# Fitting a nanobody to a phage glutaredoxin

A binding site that mixes nonpolar and charged side chains poses two problems at once: the binder must cover the greasy parts without leaving polar groups stripped of water and unpartnered. The target here, a glutaredoxin from an unclassified Demerecviridae phage, presents such a surface on a largely helical face. All structures and changes in binding described below are computed predictions, and none has been measured.

Target sequence: MSYFILGFETGCKPCNQLKELCSKLVVPYTFINAKEAGNETGILLKKIVKELPDEEQVVPALFKKLDSGNFVLVGTGINRNSLYLMEHYA

Starting nanobody: EVQLVESGGGLVQPGRSLTLSCAASGFTFSTYAMGWYRQAPGKQRELVAAINRGITLYADSVKGRFTISRDNAKNSIYLQMNSLRPEDTALYYCAANGSRSPDAHLYWGQGTQVTVSS

In silico complex, binder last:
């Protein structure tokens, strides 16, 4: 199991906060820049976010990649994702 | 029912201090990750500080100036805000998450206004 953060590499304070939180908690992650065309994973994760209700289509989006290879959305935005990580890894 | 009630906000001059309090009820307080978030007009809500099981985290913009603390006997968290700046002006929210499920609902308070102005 591993984590992926979908976000903007620049101009996104919440994205930077989530990256810093993962680093502080020693939670490994792969960052996917949503502004790039990306590889197959980047395309898939962007599609998952685009299928959410409009008000939930925000970055950063945090995903878990299961051992099966499937992705589970943890949440979008710093608010939900920060408390999730603190609950699980702090 | 879960309730989070913030207090301690107000109007203060730059360089002064405030202490925010968040009283919690309706859940087993010691098992919940908790945090302070803030939202300035026209901006997205941002993490200020979070605490769980003695581990604390701070936004870079407040590090060294703000301190989050937790008192399980009083079912409360606090935010000590020192050396306040005008850019700290915001509505400050307390939040809680006690579920380990990704689908868990977050709980929010109503917020307490902090205004830093000369």
């Amino acid at each position: 199991m591993s984590y992926f953060i979908l976000g903007f590499e620049t101009g996104c304070k919440p994205c930077n906060q989530l990256k810093e939180l993962c680093s502080k908690l020693v939670v490994p992650y792969t960052f996917i820049n949503a502004k790039e065309a990306g590889n197959e994973t980047g395309i898939l994760l962007k599609k998952i976010v685009k299928e959410l209700p409009d008000e939930e289509q925000v970055v950063p989006a945090l995903f878990k990649k299961l051992d099966s290879g499937n992705f589970v959305l943890v949440g979008t935005g710093i608010n939900r994702n920060s408390l999730y990580l603190m609950e699980h890894y702090a | 029912e879960v309730q989070l009630v913030e207090s301690g906000g107000g109007l203060v001059q730059p360089g002064r201090s405030l202490t925010l309090s968040c009283a919690a009820s309706g859940f087993t307080f010691s098992t919940y990750a908790m945090g302070w978030y803030r939202q300035a007009p026209g901006k997205q809500r941002e993490l200020v500080a979070a605490i769980n099981r003695g581990i604390t985290l701070y936004a870079d913009s407040v590090k060294g100036r703000f301190t989050i603390s937790r008192d399980n006997a009083k079912n409360s968290i606090y935010l000590q805000m020192n050396s306040l700046r005008p850019e700290d002006t915001a509505l400050y929210y307390c939040a809680a998450n006690g579920s380990r499920s990704p689908d868990a609902h977050l709980y929010w308070g109503q917020g307490t206004q902090v205004t830093v102005s000369s």

Numbering is sequential along each chain and follows no antibody scheme. In the starting model, the binder's Tyr37, Asn97 and Leu106 gather around target Leu83, while its Ala33, Ala50 and Asn52 cover target Met86. Each variant is compared with the template, the best design up to that point.

## Tyr32 to Arg

Binder Tyr32, in CDR1, only grazes target Glu87. With Arg here, predicted binding is improved, and the variant becomes the template.

Arg32 also makes little contact with Glu87, so the benefit may be attraction at a distance. Elsewhere, the binder gains contacts with target Asn79 and loses bonds to target Lys13 and Gln17.

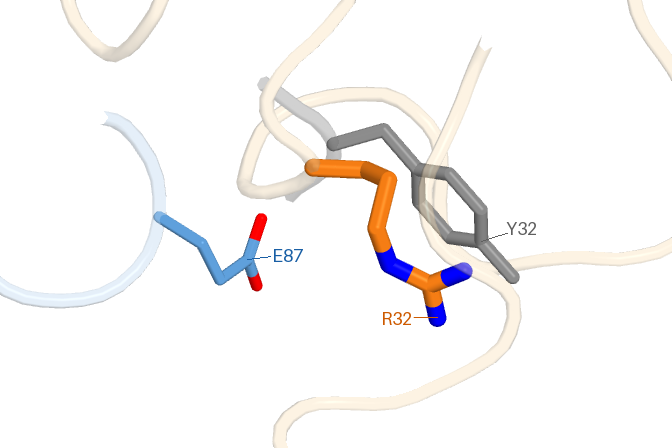
Tyr32 to Arg beside target Glu87, with the old side chain in gray, the new one in orange and the target in blue. These views use one predicted model apiece and draw its polar contacts as dashes; some don't hold up in repeat predictions, and the text doesn't count them.

## Pro102 to Asp

In CDR3, binder Pro102 rests against target Tyr84, and its backbone hydrogen-bonds to target Arg80. The mutation to Asp is predicted to be neutral, so Pro stays.

Asp102 merely brushes target Tyr84 and His88, and binder Ala104 also loses its bond to Arg80. A restored salt bridge between binder Glu46 and target Lys13 may compensate.

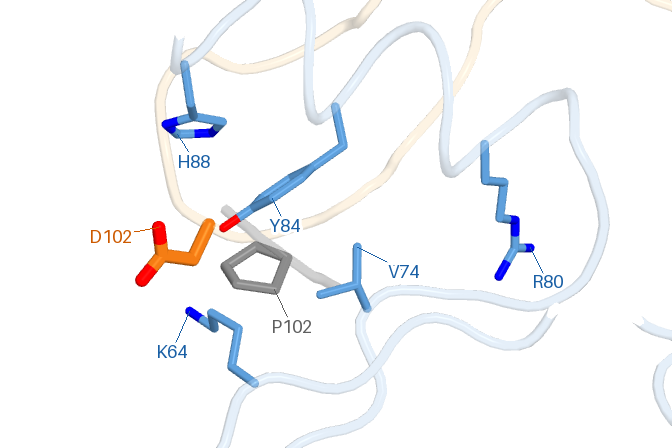
Pro102 to Asp, with target Arg80, Tyr84 and His88.

## Arg32 to Lys and Asn97 to Val

Binder Arg32 lies at the fringe of target Glu87, while Asn97 in CDR3 hydrogen-bonds to the backbone of target Leu83. With Lys and Val in their places, predicted binding is unchanged, and neither is kept.

Lys32 forms a salt bridge with Glu87, and Val97 leans on Leu83. These contacts may roughly repay the lost hydrogen bond.

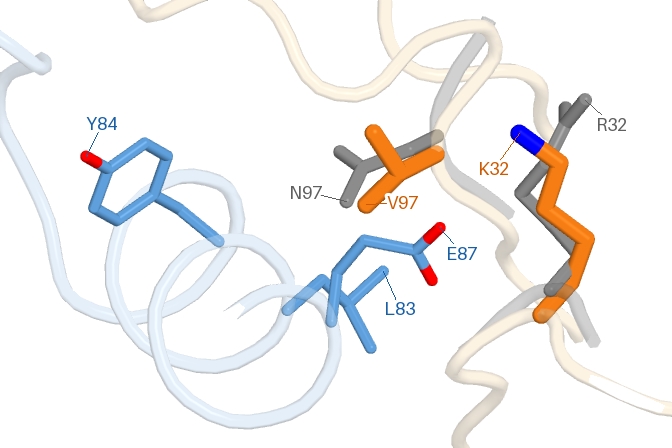
Arg32 to Lys and Asn97 to Val, with target Leu83, Tyr84 and Glu87.

## Arg32 to Phe

Phe now replaces binder Arg32 at its marginal contact with target Glu87. The variant comes out behind in the prediction and is dropped.

Its modelled complex is too uncertain for contacts to be read. Still, both aromatic residues trail Arg, which suggests a preference for positive charge here.

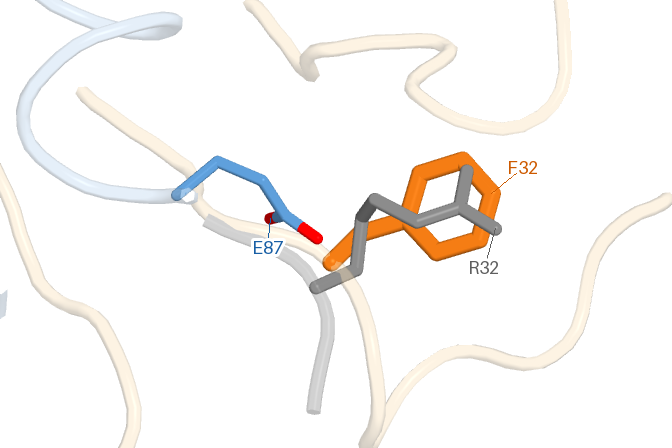
Arg32 to Phe, with target Glu87.

## Asn97 to Ala and Leu106 to Trp

This pair shrinks binder Asn97, bonded to the backbone of target Leu83, and enlarges binder Leu106, which touches target Asn79, Arg80 and Leu83. The predicted effect is neutral, and the template stands.

Ala97 meets target Leu83 and Glu87, Trp106 keeps the partners of Leu, and binder Ala104 reaches target Val74. Losses, including the salt bridge from binder Arg100 to Glu87, may cancel the gains.

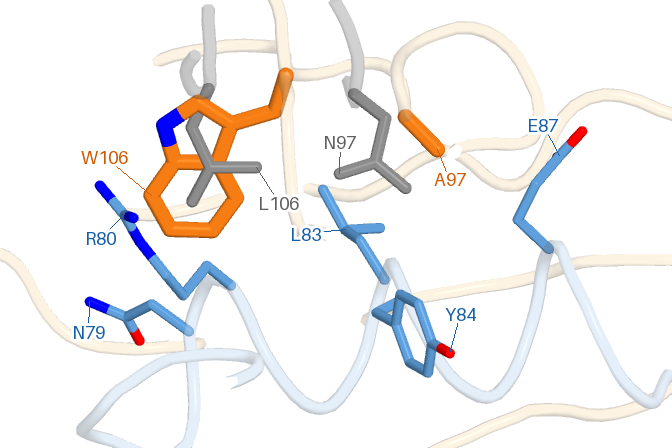
Asn97 to Ala and Leu106 to Trp, with target Asn79, Arg80, Leu83 and Glu87.

## Arg100 to Asn

Binder Arg100, in CDR3, forms a salt bridge with target Glu87 and hydrogen bonds with both Glu87 and its neighbor His88. Substituting Asn leaves predicted affinity about the same, and Arg remains.

Asn100 has no lasting contact with the target. The contacts do not explain why so much can be lost at no apparent cost.

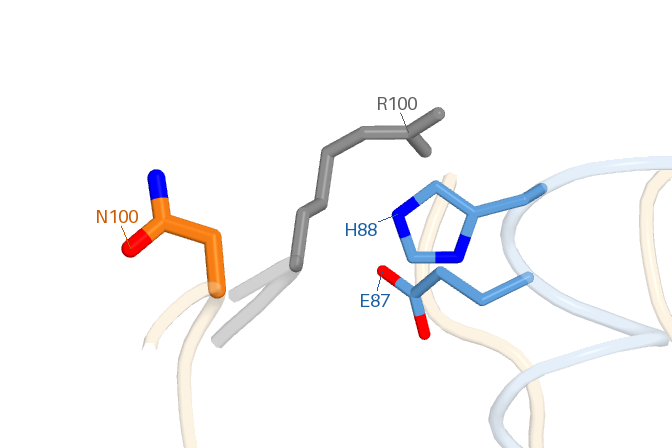
Arg100 to Asn, with target Glu87 and His88.

## Asp103 to Arg

Binder Asp103, in CDR3, scarcely reaches target Arg80. When Arg reverses its charge, predicted affinity is higher, and Arg103 joins the template.

The new residue forms a salt bridge with target Glu56 and lies against Leu73, while its backbone hydrogen-bonds to the target's Arg80 and to the backbone of Val74. Binder Pro102 also gains contact with target Val72. A long side chain with a positive tip probably helps fasten the loop along this strand.

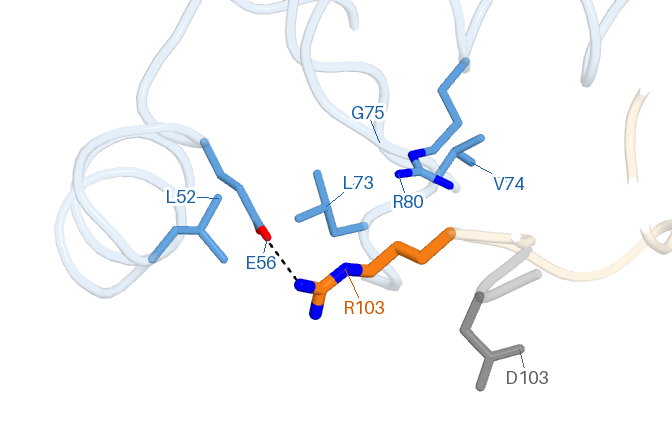
Asp103 to Arg, with target Glu56, Leu73, Val74 and Arg80.

## Leu57 to His and His105 to Gln

Binder Leu57, in CDR2, sits against target Glu20 and Leu21, and His105, in CDR3, skims target Arg80. Changing them to His and Gln, respectively, is predicted to be beneficial, and both mutations are carried forward.

His57 keeps both partners and adds target Lys24, whereas Gln105 makes no persistent contact. Binder Arg103 loses its bond to Arg80. A polar ring may suit the charged neighbors of position 57, but this variant cannot divide the credit between the mutations.

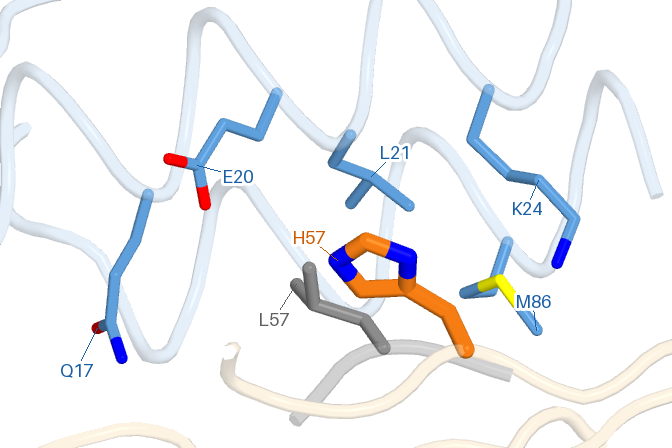
Leu57 to His, with target Glu20, Leu21 and Lys24.

## His57 to Gln

Binder His57 spans target Glu20, Leu21 and Lys24. The Gln variant comes out level in the prediction, so His is retained.

Gln57 still touches Leu21 and hydrogen-bonds to target Ser82 and the backbone of Gln17, while binder Tyr37 gives up its own bond to Ser82. A second polar side chain thus seems to serve equally well through different contacts.

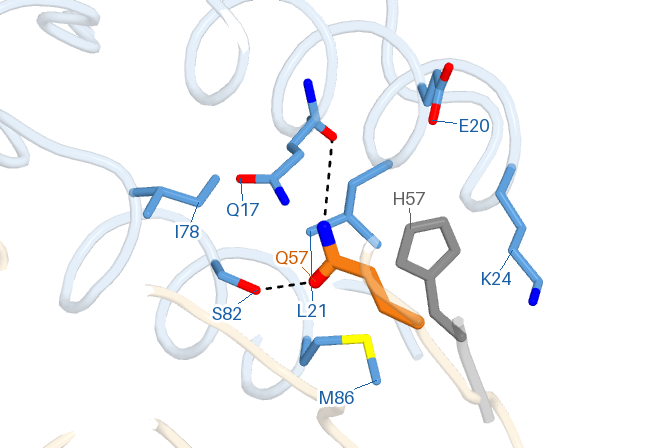
His57 to Gln, with target Gln17, Glu20, Leu21, Lys24 and Ser82.

## Arg103 to Leu

Binder Arg103 engages target Glu56, Leu73 and the backbone of Val74. With Leu in its place, predicted binding is sharply reduced, and the template keeps Arg.

Leu103 loses these partners and only grazes target Arg80, and binder Pro102 parts from target Val72. A hydrocarbon side chain cannot pair with Glu56, which probably lets the loop leave the strand.

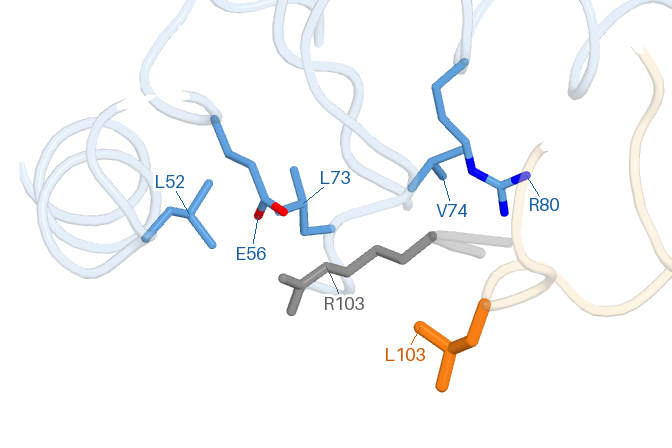
Arg103 to Leu, with target Glu56, Leu73, Val74 and Arg80.

## Arg32 to Lys

Binder Arg32, still in faint contact with target Glu87, changes to Lys, this time alone. Predicted binding is unchanged, and Arg stays.

Lys32 touches Glu87 just as lightly, consistent with charge mattering more than the shape of the group that carries it.

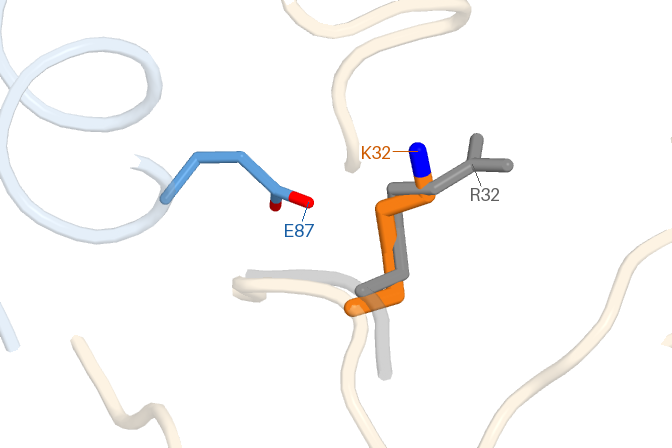
Arg32 to Lys, with target Glu87.

## Ile55 to Asn

In CDR2, binder Ile55 rests on Ala90 at the end of the target chain. Asn is predicted to be neutral here and is not adopted.

Asn55 keeps the same contact, so this spot does not appear to require a nonpolar side chain in this template.

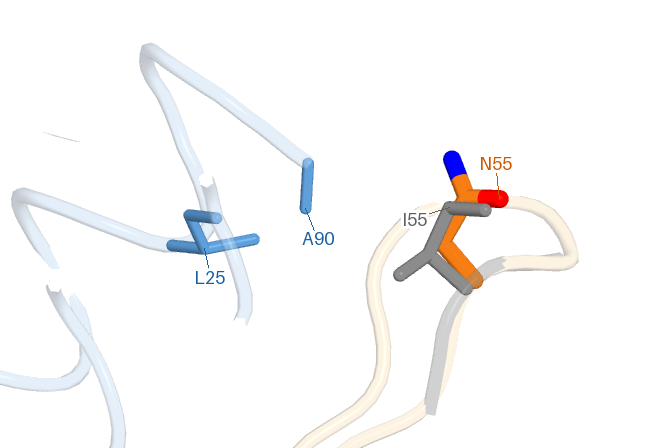
Ile55 to Asn, with target Leu25 and Ala90.

## Arg32 to Lys and Pro102 to Gln

Binder Arg32 brushes target Glu87, and binder Pro102 lies against target Val72 and Tyr84. With Lys and Gln substituted, the predicted effect is negative, and the pair is discarded.

Lys32 stays marginal, Gln102 keeps only Val72, and binder Arg100 loses its hold on Glu87. Since Lys32 alone is neutral on this template, Gln102 is the likely cause, perhaps by rearranging CDR3. Losing proline is not always costly, however, as Asp is tolerated on an earlier template.

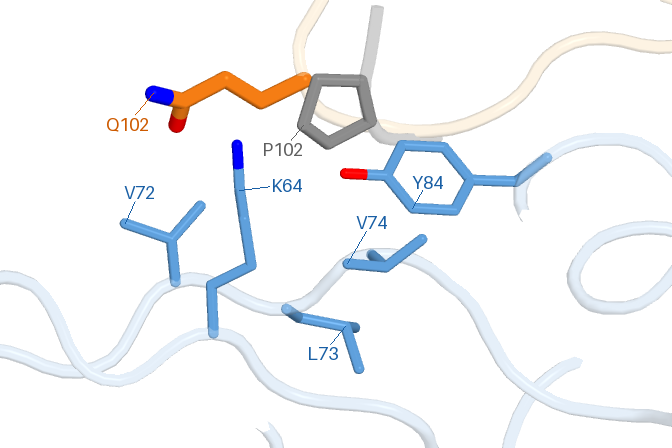
Pro102 to Gln, with target Val72 and Tyr84.

## Arg103 to Val

Short, branched Val replaces binder Arg103, the partner of target Glu56, Leu73 and Val74. This variant comes out far behind in the prediction and is set aside.

Val103 makes only a backbone hydrogen bond to target Arg80, and binder Pro102 again loses target Val72. The parallel with Leu suggests that this position needs both reach and positive charge.

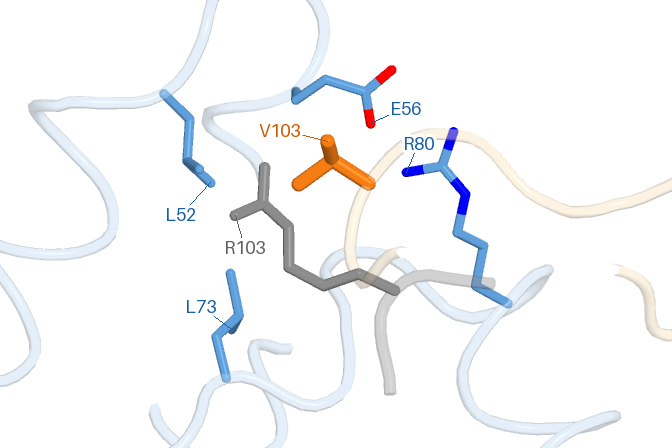
Arg103 to Val, with the old binder laid onto the new pose near target Glu56, Leu73 and Arg80.

## Gly54 to Arg

Binder Gly54, in CDR2, has no stable contact with the target. The predicted effect of Arg is positive, and this variant becomes the template.

Arg54 hydrogen-bonds to the backbone of target Tyr89 and lies against Ala90, while binder Ile55 shifts from Ala90 to target Lys24 and Leu25. The gain plausibly comes from reaching the end of the target chain and reseating CDR2.

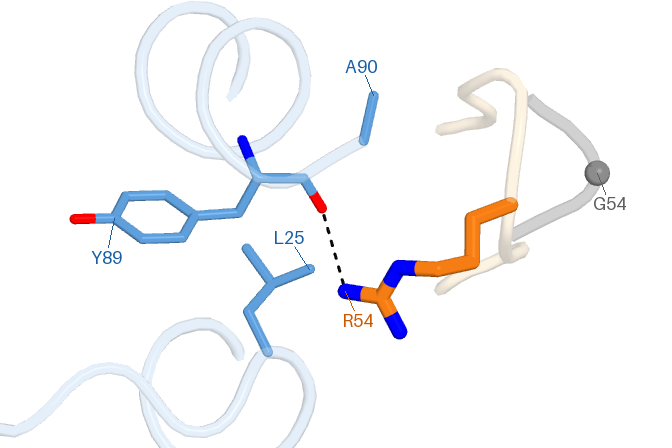
Gly54 to Arg, with the old binder laid onto the new pose near target Leu25, Tyr89 and Ala90.

## Thr31 to Asp

Binder Thr31, in CDR1, makes glancing contact with target Glu87. Asp leaves predicted affinity about where it was, so Thr remains.

Asp31 is equally peripheral, which may be why its negative charge is tolerated. Neighboring Arg32 forms a salt bridge with Glu87 in this model.

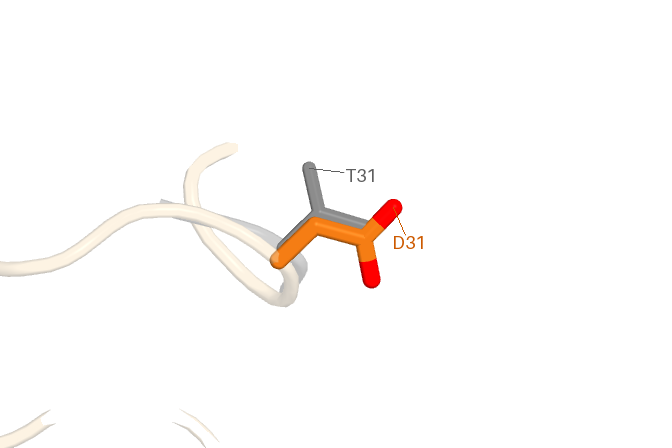
Thr31 to Asp, with no target residue close enough to be drawn.

## Asn97 to Leu

Binder Asn97 touches target Leu83 and hydrogen-bonds to its backbone. With the similarly sized Leu, predicted binding is unchanged, as is the template.

Leu97 contacts target Leu83 and Tyr84, while binder Pro102 loses Tyr84. As in the Val and Ala variants, nonpolar contact seems able to stand in for the hydrogen bond.

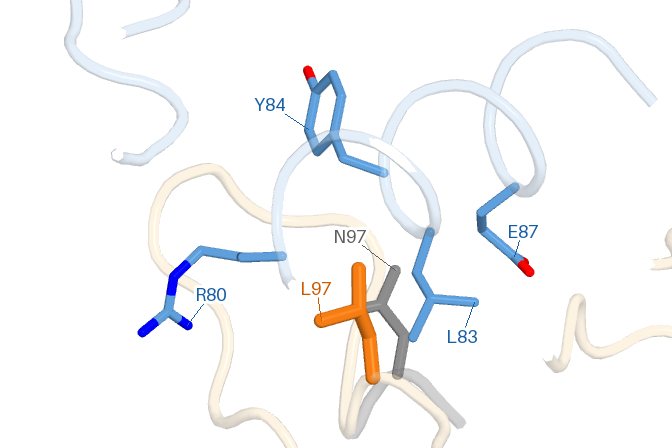
Asn97 to Leu, with target Leu83 and Tyr84.

## His57 to Ile

Binder His57, lying across target Glu20, Leu21 and Lys24, changes to Ile. The mutation is predicted to be deleterious and is not kept.

Ile57 touches target Leu21 and Met86 but neither charged residue. Together with the tolerance for Gln, this suggests that the site prefers a polar side chain.

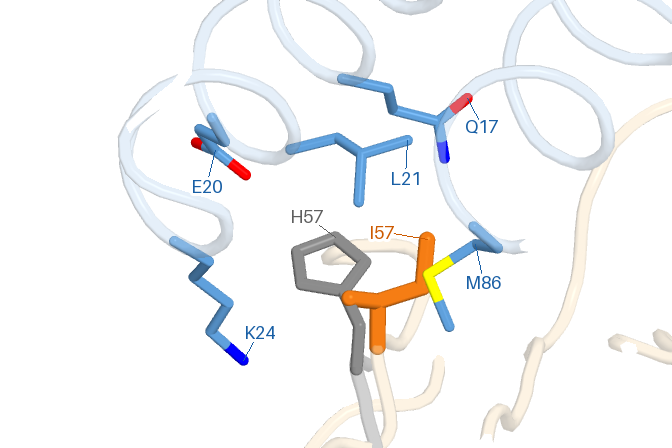
His57 to Ile, with target Glu20, Leu21, Lys24 and Met86.

## Arg100 to Gln

Binder Arg100 contacts target His88 and forms a salt bridge with target Glu87. Predicted affinity is lower with Gln, so Arg stays.

Gln100 hydrogen-bonds to both residues but lacks the salt bridge, and binder Pro102 loses target Tyr84. Lost charge is an incomplete explanation, because Asn is neutral on an earlier template. The role of Arg100 may depend on the surrounding loop.

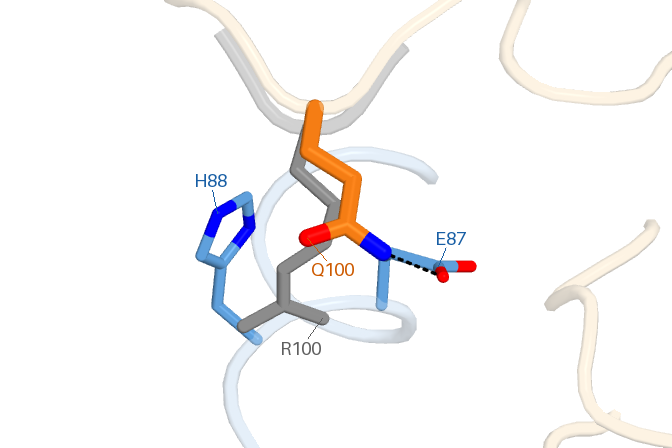
Arg100 to Gln, with target Glu87 and His88.

## What this target wants from a binder

The best design overall combines Tyr32 to Arg, Gly54 to Arg, Leu57 to His, Asp103 to Arg and His105 to Gln. It comes out far ahead of the start in the prediction, with a confidently modelled interface.

Final sequence: EVQLVESGGGLVQPGRSLTLSCAASGFTFSTRAMGWYRQAPGKQRELVAAINRRITHYADSVKGRFTISRDNAKNSIYLQMNSLRPEDTALYYCAANGSRSPRAQLYWGQGTQVTVSS

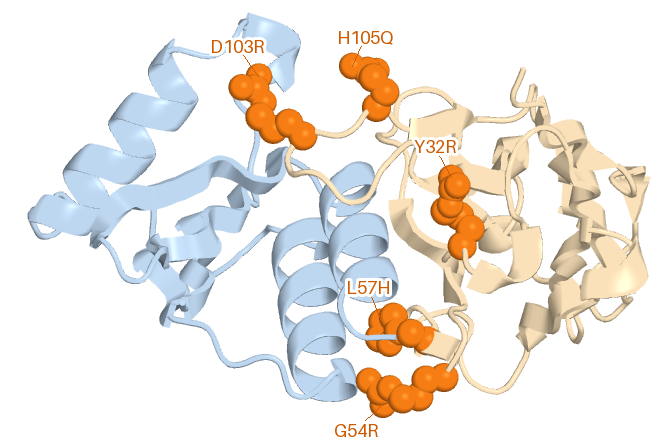
The whole final complex, with the target in pale blue, the binder in pale orange and side chains that differ from the start as orange spheres.

In the model, the center of the interface is carried by binder Tyr37, Leu106 and Trp108 around target Asn79 and Leu83, and by binder Ala33, Ala50 and Asn52 over target Met86. Most of these positions are not varied here, so their best side chains remain unknown.

Around that center, the predictions most clearly favor Arg at binder position 103, where it reaches target Glu56 and pairs its backbone with Val74. They also favor a positive residue at 32 near target Glu87, Arg at 54 against the end of the target chain, and polar His or Gln at 57. With Arg103 present, they favor keeping Arg100 and probably Pro102. Binder positions 31, 55 and 97 tolerate the substitutions tried, and the separate contribution of Gln105 is unknown.

The choices to avoid, according to the predictions, are aromatic residues at 32, Ile at 57 and, above all, aliphatic residues at 103, each of which sets a largely nonpolar side chain near charged groups on the target.